# Side-chain requirements of a minibinder against a T9SS C-terminal target domain

The surface covered by the binder consists of several β-strands and their neighbouring loops, with a largely hydrophobic centre and charged side chains to one side. It belongs to a T9SS C-terminal target domain-containing protein from the Bacteroidota/Chlorobiota group, and the sequence used may represent one domain of that protein. All structures described here are predicted, and the effect of each substitution comes from comparing those models rather than from experiment.

Target sequence: MDIVKPSAGDKPSDYSLNQNYPNPFNPTTTISYSIKSAGDVTLKVYDMLGTEVANLVNERQEAGNYSIEFNAAELPSGIYVYRLASGNFMETKKLVLLK

Starting binder sequence: MKISKKRKKKYKKQNKKVADKYGDKELKEYMLEFYNNQPDFSEELLEELANIHLEMFEDLYENGSKKPDLDKYFKKIKKVKEKV

Predicted starting complex, target first:
């Protein structure tokens, strides 16, 4: 279930991408991030061949803190990378699916 | 299965080097399994791919998540895939 739930709390002072939790995970994990300034936001997951295997966020978002569930039930166990991008901000982290 | 036992051992050793340096135990096991599941790649192309992955993970670990140019590595990987 890929739900983006914007926070109604404090506005963040900077962009951030947190490590998913749990990690390793099976088959669901939570990815949280912060958006400093409103703009177009993408959060995508890639396999080790550079193929996009999930498009978790692709929308305009206001400044805020966000949390999204990533369900990887249909992906094979292994290493993936996820990337948050908004404006000039870009951050990448590794996740491990352990089925 | 394209990967010989000798090449499996080589990939495990390469990934172990990075895994030990950064404390990432899953790296060596899952990357070996990943390469073993690429039947269309020759052993030479898998070695090229593994070298790109090693460089990418070193960047992620050394430079933090905010600096590595992931698109650079994906472009290199795309060129390897074109040789398949």
């Amino acid at each position: 279930m890929d739900i983006v739930k914007p926070s109604a709390g404090d506005k963040p002072s900077d962009y951030s991408l947190n490590q998913n939790y749990p990690n390793p995970f099976n088959p669901t994990t939570t990815i949280s991030y912060s958006i400093k300034s409103a703009g177009d936001v993408t959060l995508k997951v890639y396999d080790m061949l550079g193929t996009e295997v999930a498009n978790l966020v692709n929308e305009r978002q206001e400044a805020g803190n966000y949390s999204i569930e990533f369900n990887a039930a249909e992906l094979p166990s292994g290493i993936y990378v996820y990337r948050l991008a908004s404006g000039n901000f870009m951050e990448t982290k590794k996740l491990v699916l352990l089925k | 299965m394209k990967i010989s036992k000798k090449r499996k051992k080589k990939y495990k050793k390469q990934n172990k080097k990075v895994a030990d340096k950064y404390g990432d135990k899953e790296l060596k096991e899952y990357m070996l399994e990943f390469y073993n599941n690429q039947p269309d790649f020759s052993e030479e192309l898998l070695e090229e791919l593994a070298n790109i992955h090693l460089e990418m993970f070193e960047d992620l670990y050394e430079n933090g998540s905010k600096k590595p140019d992931l698109d650079k590595y994906f472009k290199k990987i795309k060129k390897v895939k074109e040789k398949v």

The binder is a helical protein of 84 residues. Its helices 2, 3 and 4 gather around target Met48, Leu49 and Ile79, while the loop between helices 3 and 4 runs beside target Glu91 and Thr92. Binder Asp24 and Asp71 form salt bridges with target Lys94 and Arg83, respectively. Each variant is made from, and compared with, the best design up to that point, called the parent. Substitutions always refer to the binder.

## The margins of the hydrophobic patch

The first variant, F41V/L49F, is a poorer predicted binder than the starting design. In the parent, binder Phe41 lies in a loop and grazes target Leu49, while the binder's own Leu49, in helix 3, lightly touches target Met48 and Leu49. The smaller Val41 makes no persistent contact, and Phe49 keeps only the marginal one with target Leu49. The pair may cover this hydrophobic loop less well, although the two effects cannot be separated.

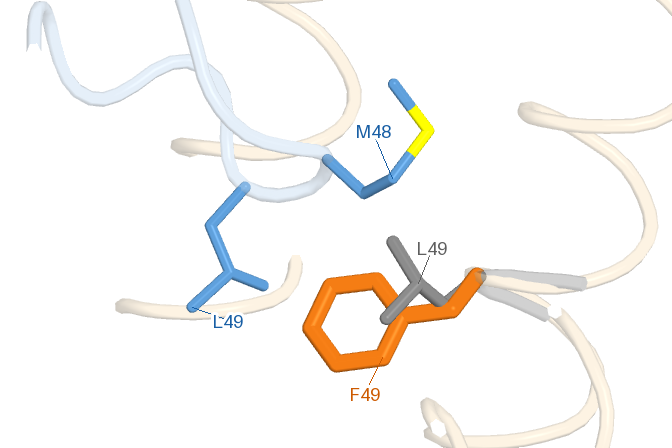
The L49F substitution beside target Met48 and Leu49, with the old side chain in gray, the new one in orange and target residues in blue. Only one of the repeated predictions is pictured each time, with dashes for its possible hydrogen bonds; only those that persist from model to model count as bonds in the text.

With V80I, in helix 4, predicted binding is essentially unchanged. Neither valine nor isoleucine holds a contact with the target, so the added methylene group has no evident partner across the interface.

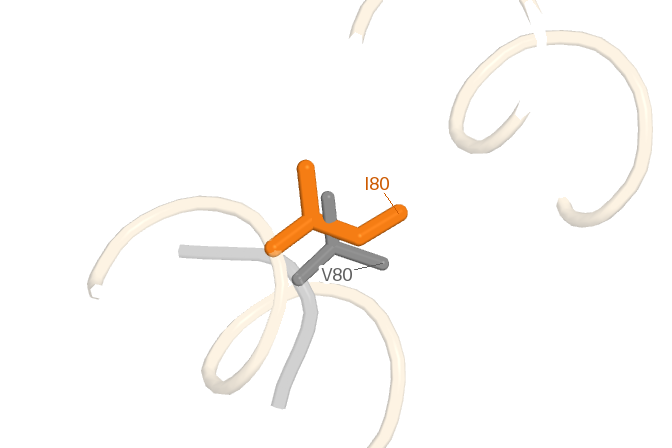
The V80I substitution, with no target residue near enough to be drawn.

L27I, in helix 2, also leaves computed binding about where it was. Binder Leu27 rests against target Ile79, which the β-branched isoleucine only brushes. Close packing at this position therefore seems dispensable, and the starting design remains the parent.

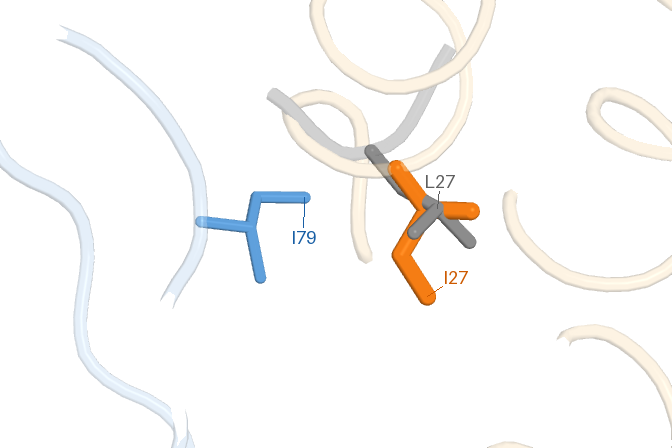
The L27I substitution next to target Ile79.

## Helices 2 and 4 at the target surface

The modelled interface deteriorates sharply with Y30M/M31I, a double substitution in helix 2. Binder Tyr30 lies across target Ile79, Val96 and Leu98; methionine retains these partners and also reaches Ser77 and Gly78. Next to it, Met31 is seated against target Met48 and Ile79, whereas isoleucine scarcely meets either. The loss of a flat aromatic face at 30 and the looser fit at 31 are both plausible causes. In either case, reaching more target residues does not guarantee a better interface.

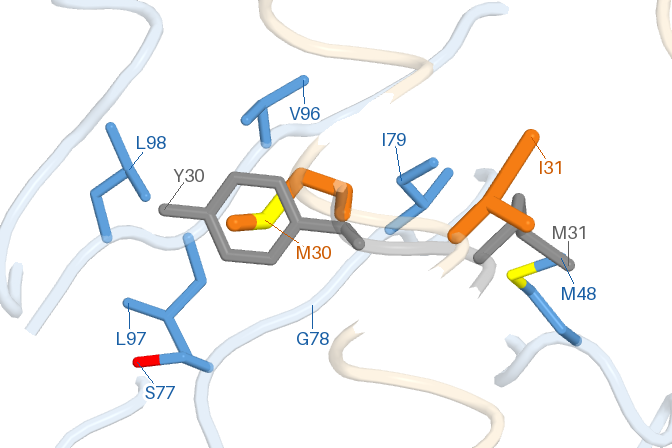
The Y30M/M31I substitutions among target Met48, Ser77, Gly78, Ile79, Val96 and Leu98.

K81F, near the end of helix 4, lowers predicted binding substantially. Binder Lys81 leans on target Leu49, and a phenylalanine might seem a natural partner for that hydrophobic side chain. The variant, however, cannot be placed on the target with confidence, so there are no reliable new contacts from which to explain the loss.

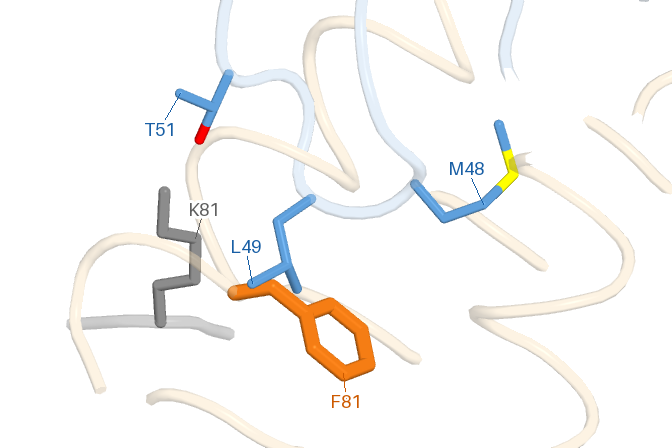
The K81F variant superimposed on the parent's pose, near target Met48, Leu49 and Thr51.

Computed binding hardly moves with E26F, in helix 2. Phenylalanine meets target Pro24 and Val96 just as the glutamate does, suggesting that this site gains little from a more hydrophobic side chain. Elsewhere, binder Lys81 loses its contact with target Leu49 without an apparent penalty, so that contact alone is unlikely to account for the K81F result.

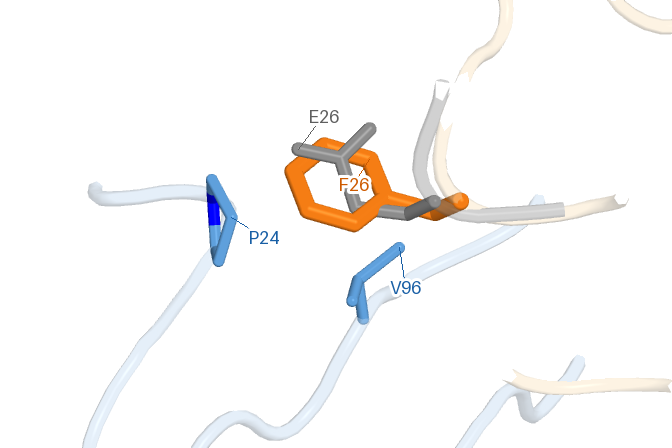
The E26F substitution beside target Pro24 and Val96.

## Helix 1 and the middle of helix 4

Predicted binding is improved by N15L, and this variant becomes the parent. Position 15, in helix 1, has no lasting contact with the target as either asparagine or leucine, and the only change at the interface is that binder Lys66 leaves target Glu91. The contacts do not explain the gain. Leucine favours helical structure more than asparagine does, so an indirect effect on the binder's fold is one possibility.

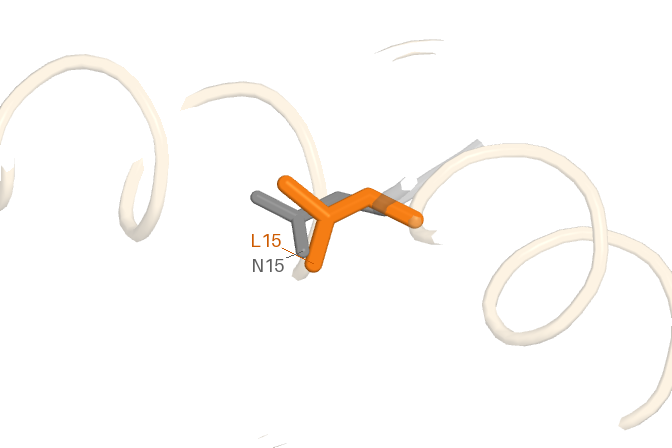
The N15L substitution, with no target residue within drawing range.

Computed binding goes down with F74M, in helix 4. Binder Phe74 lies against target Tyr46 and Gly50, and methionine keeps both neighbours. Contacts also appear from binder Glu26 to target Pro24 and from binder Lys66 to target Phe89 and Glu91, but they do not compensate. Glycine leaves the backbone exposed, and a rigid phenyl ring probably covers this spot and the adjacent tyrosine better than a flexible chain can.

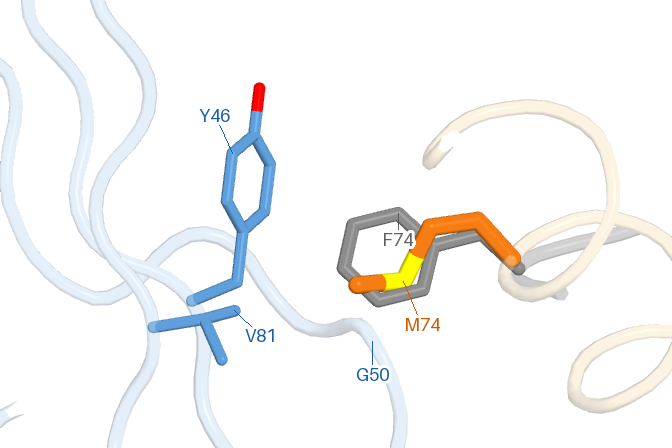
The F74M substitution near target Tyr46, Gly50 and Val81.

## The binder's loops

D24Y/S65L alters two loop positions and gives a poorer predicted binder. Tyr24 replaces the aspartate's salt bridge to target Lys94 with a hydrogen bond and packing against the same lysine. Binder Ser65 hydrogen-bonds to target Glu91 and sits against Glu91 and Thr92, whereas leucine, lacking a hydroxyl, lies on target Lys93.

Around these sites, binder Tyr61 gains a hydrogen bond to target Lys94, binder Lys66 and Pro68 settle against target Glu91 and Thr92, and binder Glu26 leaves target Val96. The net loss suggests that this charged region suits the original polar partners, though either substitution could be responsible.

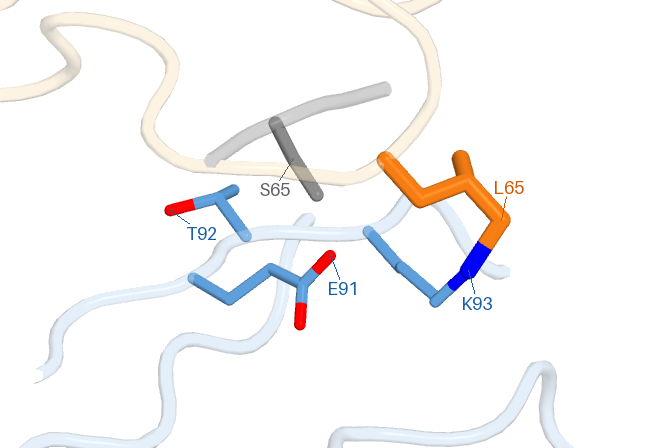
The S65L substitution alongside target Glu91, Thr92 and Lys93.

The modelled interface improves with P68L, which is carried forward together with N15L. Binder Pro68, in the loop before helix 4, is only just in reach of target Thr92, while leucine packs against it properly. Binder Leu60 withdraws from that threonine, binder Lys66 meets target Phe89 and Glu91, and binder Glu26 meets target Pro24. Because the latter gains also accompany F74M, the leucine's own packing is the likelier explanation, perhaps helped by relief of the backbone constraint that proline imposes.

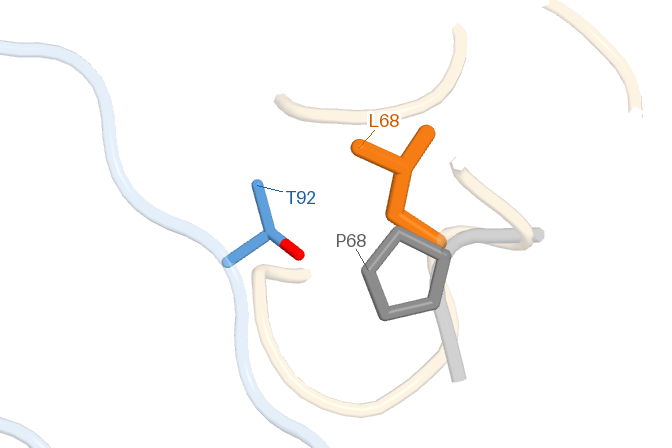
The P68L substitution against target Thr92.

S42T makes no appreciable difference to predicted binding and is not retained. This loop position forms no stable contact with the target as serine or threonine. Binder Tyr30 picks up a contact with target Ser77, without evident benefit.

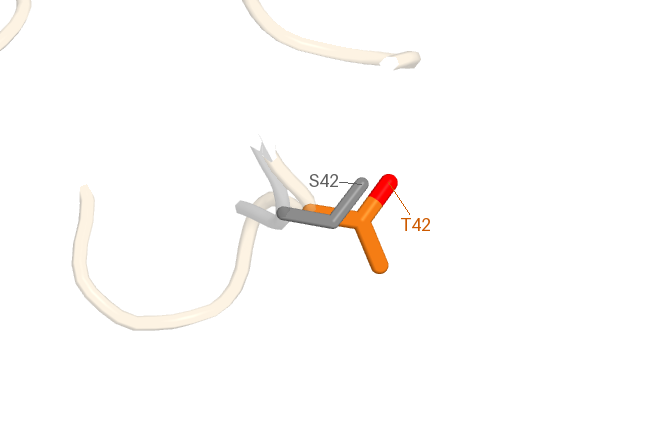
The S42T substitution, with no target residue close enough to appear.

## The surface around target Tyr46 and Met48

Predicted binding is reduced by F74Y. The tyrosine preserves the phenylalanine's packing on target Tyr46 and Gly50, extends to target Val81 and hydrogen-bonds to the backbone of target Asp47. These additions look favourable, but a hydroxyl entering a tight site must shed its water and may displace the ring. Together with F74M, the result suggests a site suited to a side chain that is both aromatic and nonpolar.

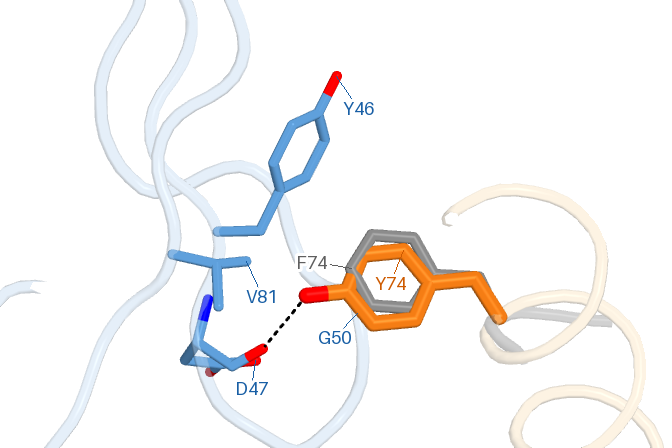
The F74Y substitution among target Tyr46, Asp47, Gly50 and Val81.

M56R, in helix 3, is a much poorer predicted binder than its parent. Arginine still touches target Met48, as binder Met56 does, but binder Phe57 loses its hold on that methionine and binder Lys81 parts from target Leu49. A charged group beside Met48 probably disturbs the hydrophobic cluster around it, with effects beyond the substituted residue.

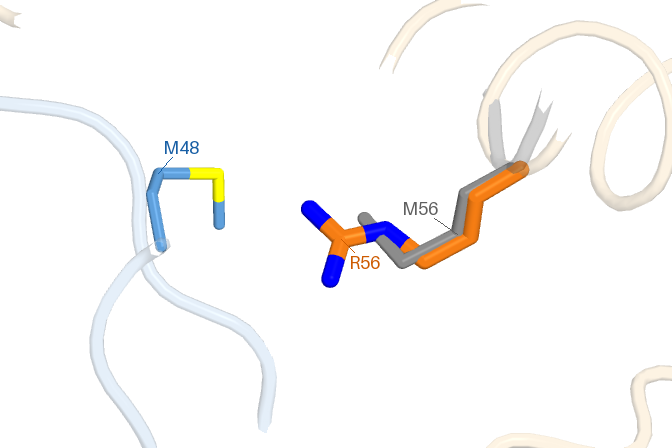
The M56R substitution next to target Met48.

One helical turn further on, L60M leaves predicted binding practically level. Binder Leu60 now only skims target Thr92 and Lys94, and methionine does the same while adding a faint contact with target Val81. Neither side chain engages the target closely, which probably explains the tolerance. The parent keeps its leucine.

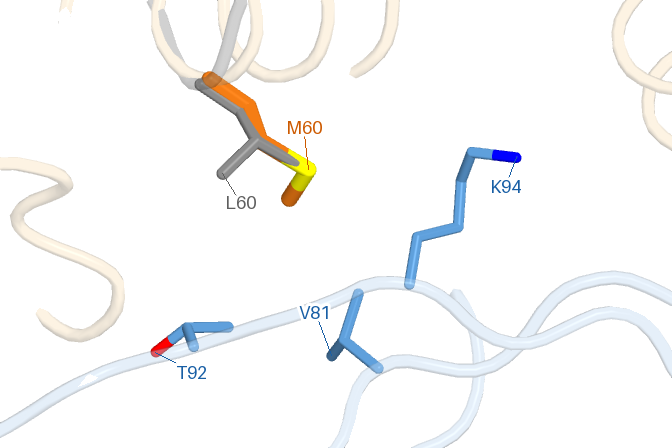
The L60M substitution near target Val81, Thr92 and Lys94.

## The surface around target Met48 and Ile79

Computed binding goes up with Y30F/M31L, and both substitutions pass into the parent. Binder Phe30 keeps the tyrosine's contacts with target Gly78, Ile79, Val96 and Leu98 and adds Ser77. Leu31, like methionine, packs against target Met48 and Ile79. Elsewhere, binder Phe57 gains target Val81, and binder Glu26 loses target Pro24.

The comparison with Y30M/M31I is instructive, because Met30 touches the same target residues as Phe30. The present pair preserves both an aromatic ring at 30 and close packing at 31, which suggests that shape matters as well as hydrophobicity. No variant isolates either substitution, so the credit belongs to the pair.

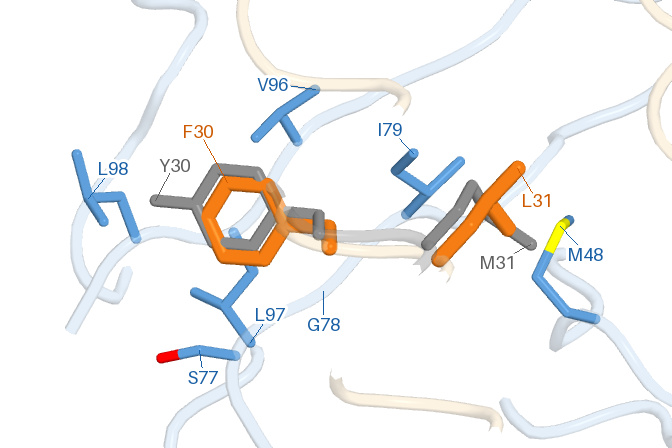
The Y30F/M31L substitutions among target Met48, Ser77, Gly78, Ile79, Val96 and Leu98.

With H53N, in helix 3, the modelled interface deteriorates. Asparagine reproduces both the histidine's hydrogen bond to the backbone of target Met48 and its contact with that residue. Nearby, binder Leu31 loses target Ile79 as binder Leu27 takes it up. The hydrogen bond alone appears insufficient, and the larger imidazole ring may be needed to fill the space and support the neighbouring packing.

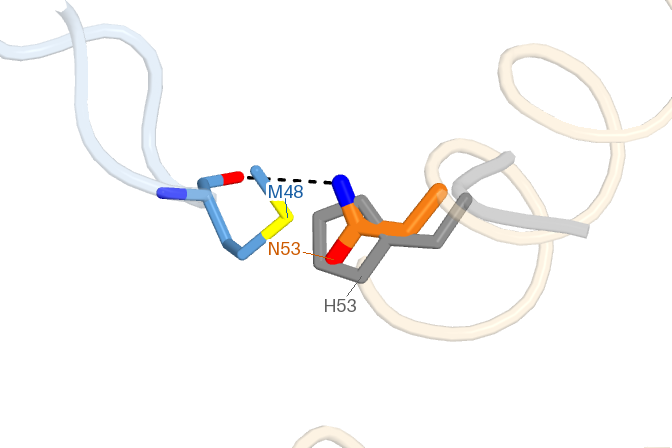
The H53N substitution beside target Met48.

E26Q/L31K causes a large fall in predicted binding. Binder Gln26 stays on target Val96, as glutamate does, but Lys31 abandons the leucine's partners, target Met48 and Ile79, for Leu98. Binder Phe30 loses target Ser77, Val96 and Leu98, and a new contact between binder Tyr61 and target Lys94 does not make up the difference. Since position 26 tolerates phenylalanine, the charge introduced at hydrophobic position 31 is the more probable cause, although it is not tested alone.

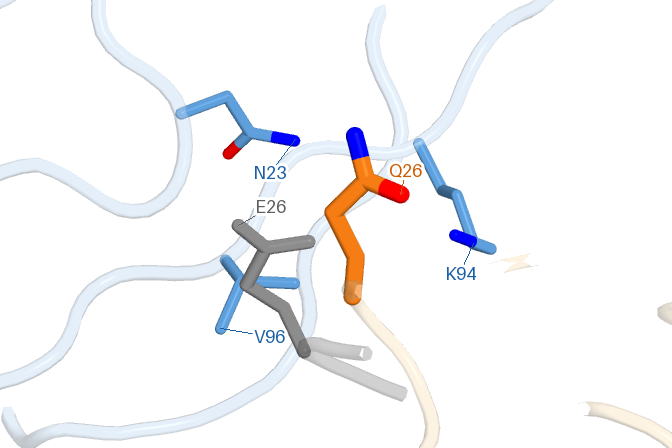
The E26Q substitution near target Asn23, Lys94 and Val96, with the parent superimposed on the variant's pose.

## The resulting complex

The best design combines N15L, Y30F, M31L and P68L. It is a far better predicted binder than the starting design, and its interface is modelled with confidence.

Final binder sequence: MKISKKRKKKYKKQLKKVADKYGDKELKEFLLEFYNNQPDFSEELLEELANIHLEMFEDLYENGSKKLDLDKYFKKIKKVKEKV

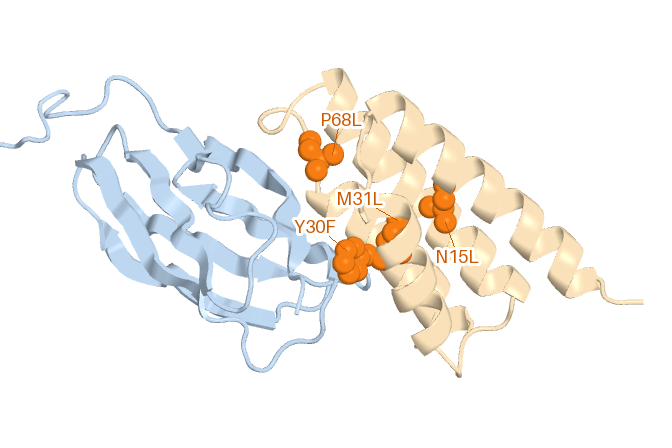
The whole final complex, with the target in pale blue, the binder in pale orange and the side chains that differ from the start as orange spheres.

## What the target asks of a binder

The predictions favour close, nonpolar packing around target Met48, Leu49 and Ile79. Binder Phe30 and Leu31 are the preferred pair in helix 2, with the ring extending over target Val96 and Leu98. Met56 suits the site beside target Met48, as does His53, which combines a ring with a backbone hydrogen bond. Binder Phe34, Phe57, Leu70 and Ile77 also contribute hydrophobic contacts, but are never varied. Over target Tyr46 and Gly50, phenylalanine at 74 is preferred to both methionine and tyrosine, and target Thr92 is better served by leucine than by proline at 68.

At the charged margin, the models favour keeping binder Asp24 and Ser65, tested only together, opposite target Lys94 and Glu91. The untested salt bridge from binder Asp71 to target Arg83 persists in the final design. Leucine at 15 helps without touching the target, while positions 26, 27, 42, 60 and 80 tolerate their single substitutions without gain.

The predictions argue against a positive charge at 56 and probably at 31, against phenylalanine at 81, and against the Met30/Ile31 and Val41/Phe49 pairs. An added contact or hydrogen bond is not enough in itself: the modelled interface appears to depend more on side chains whose shape and polarity match the surface beneath them.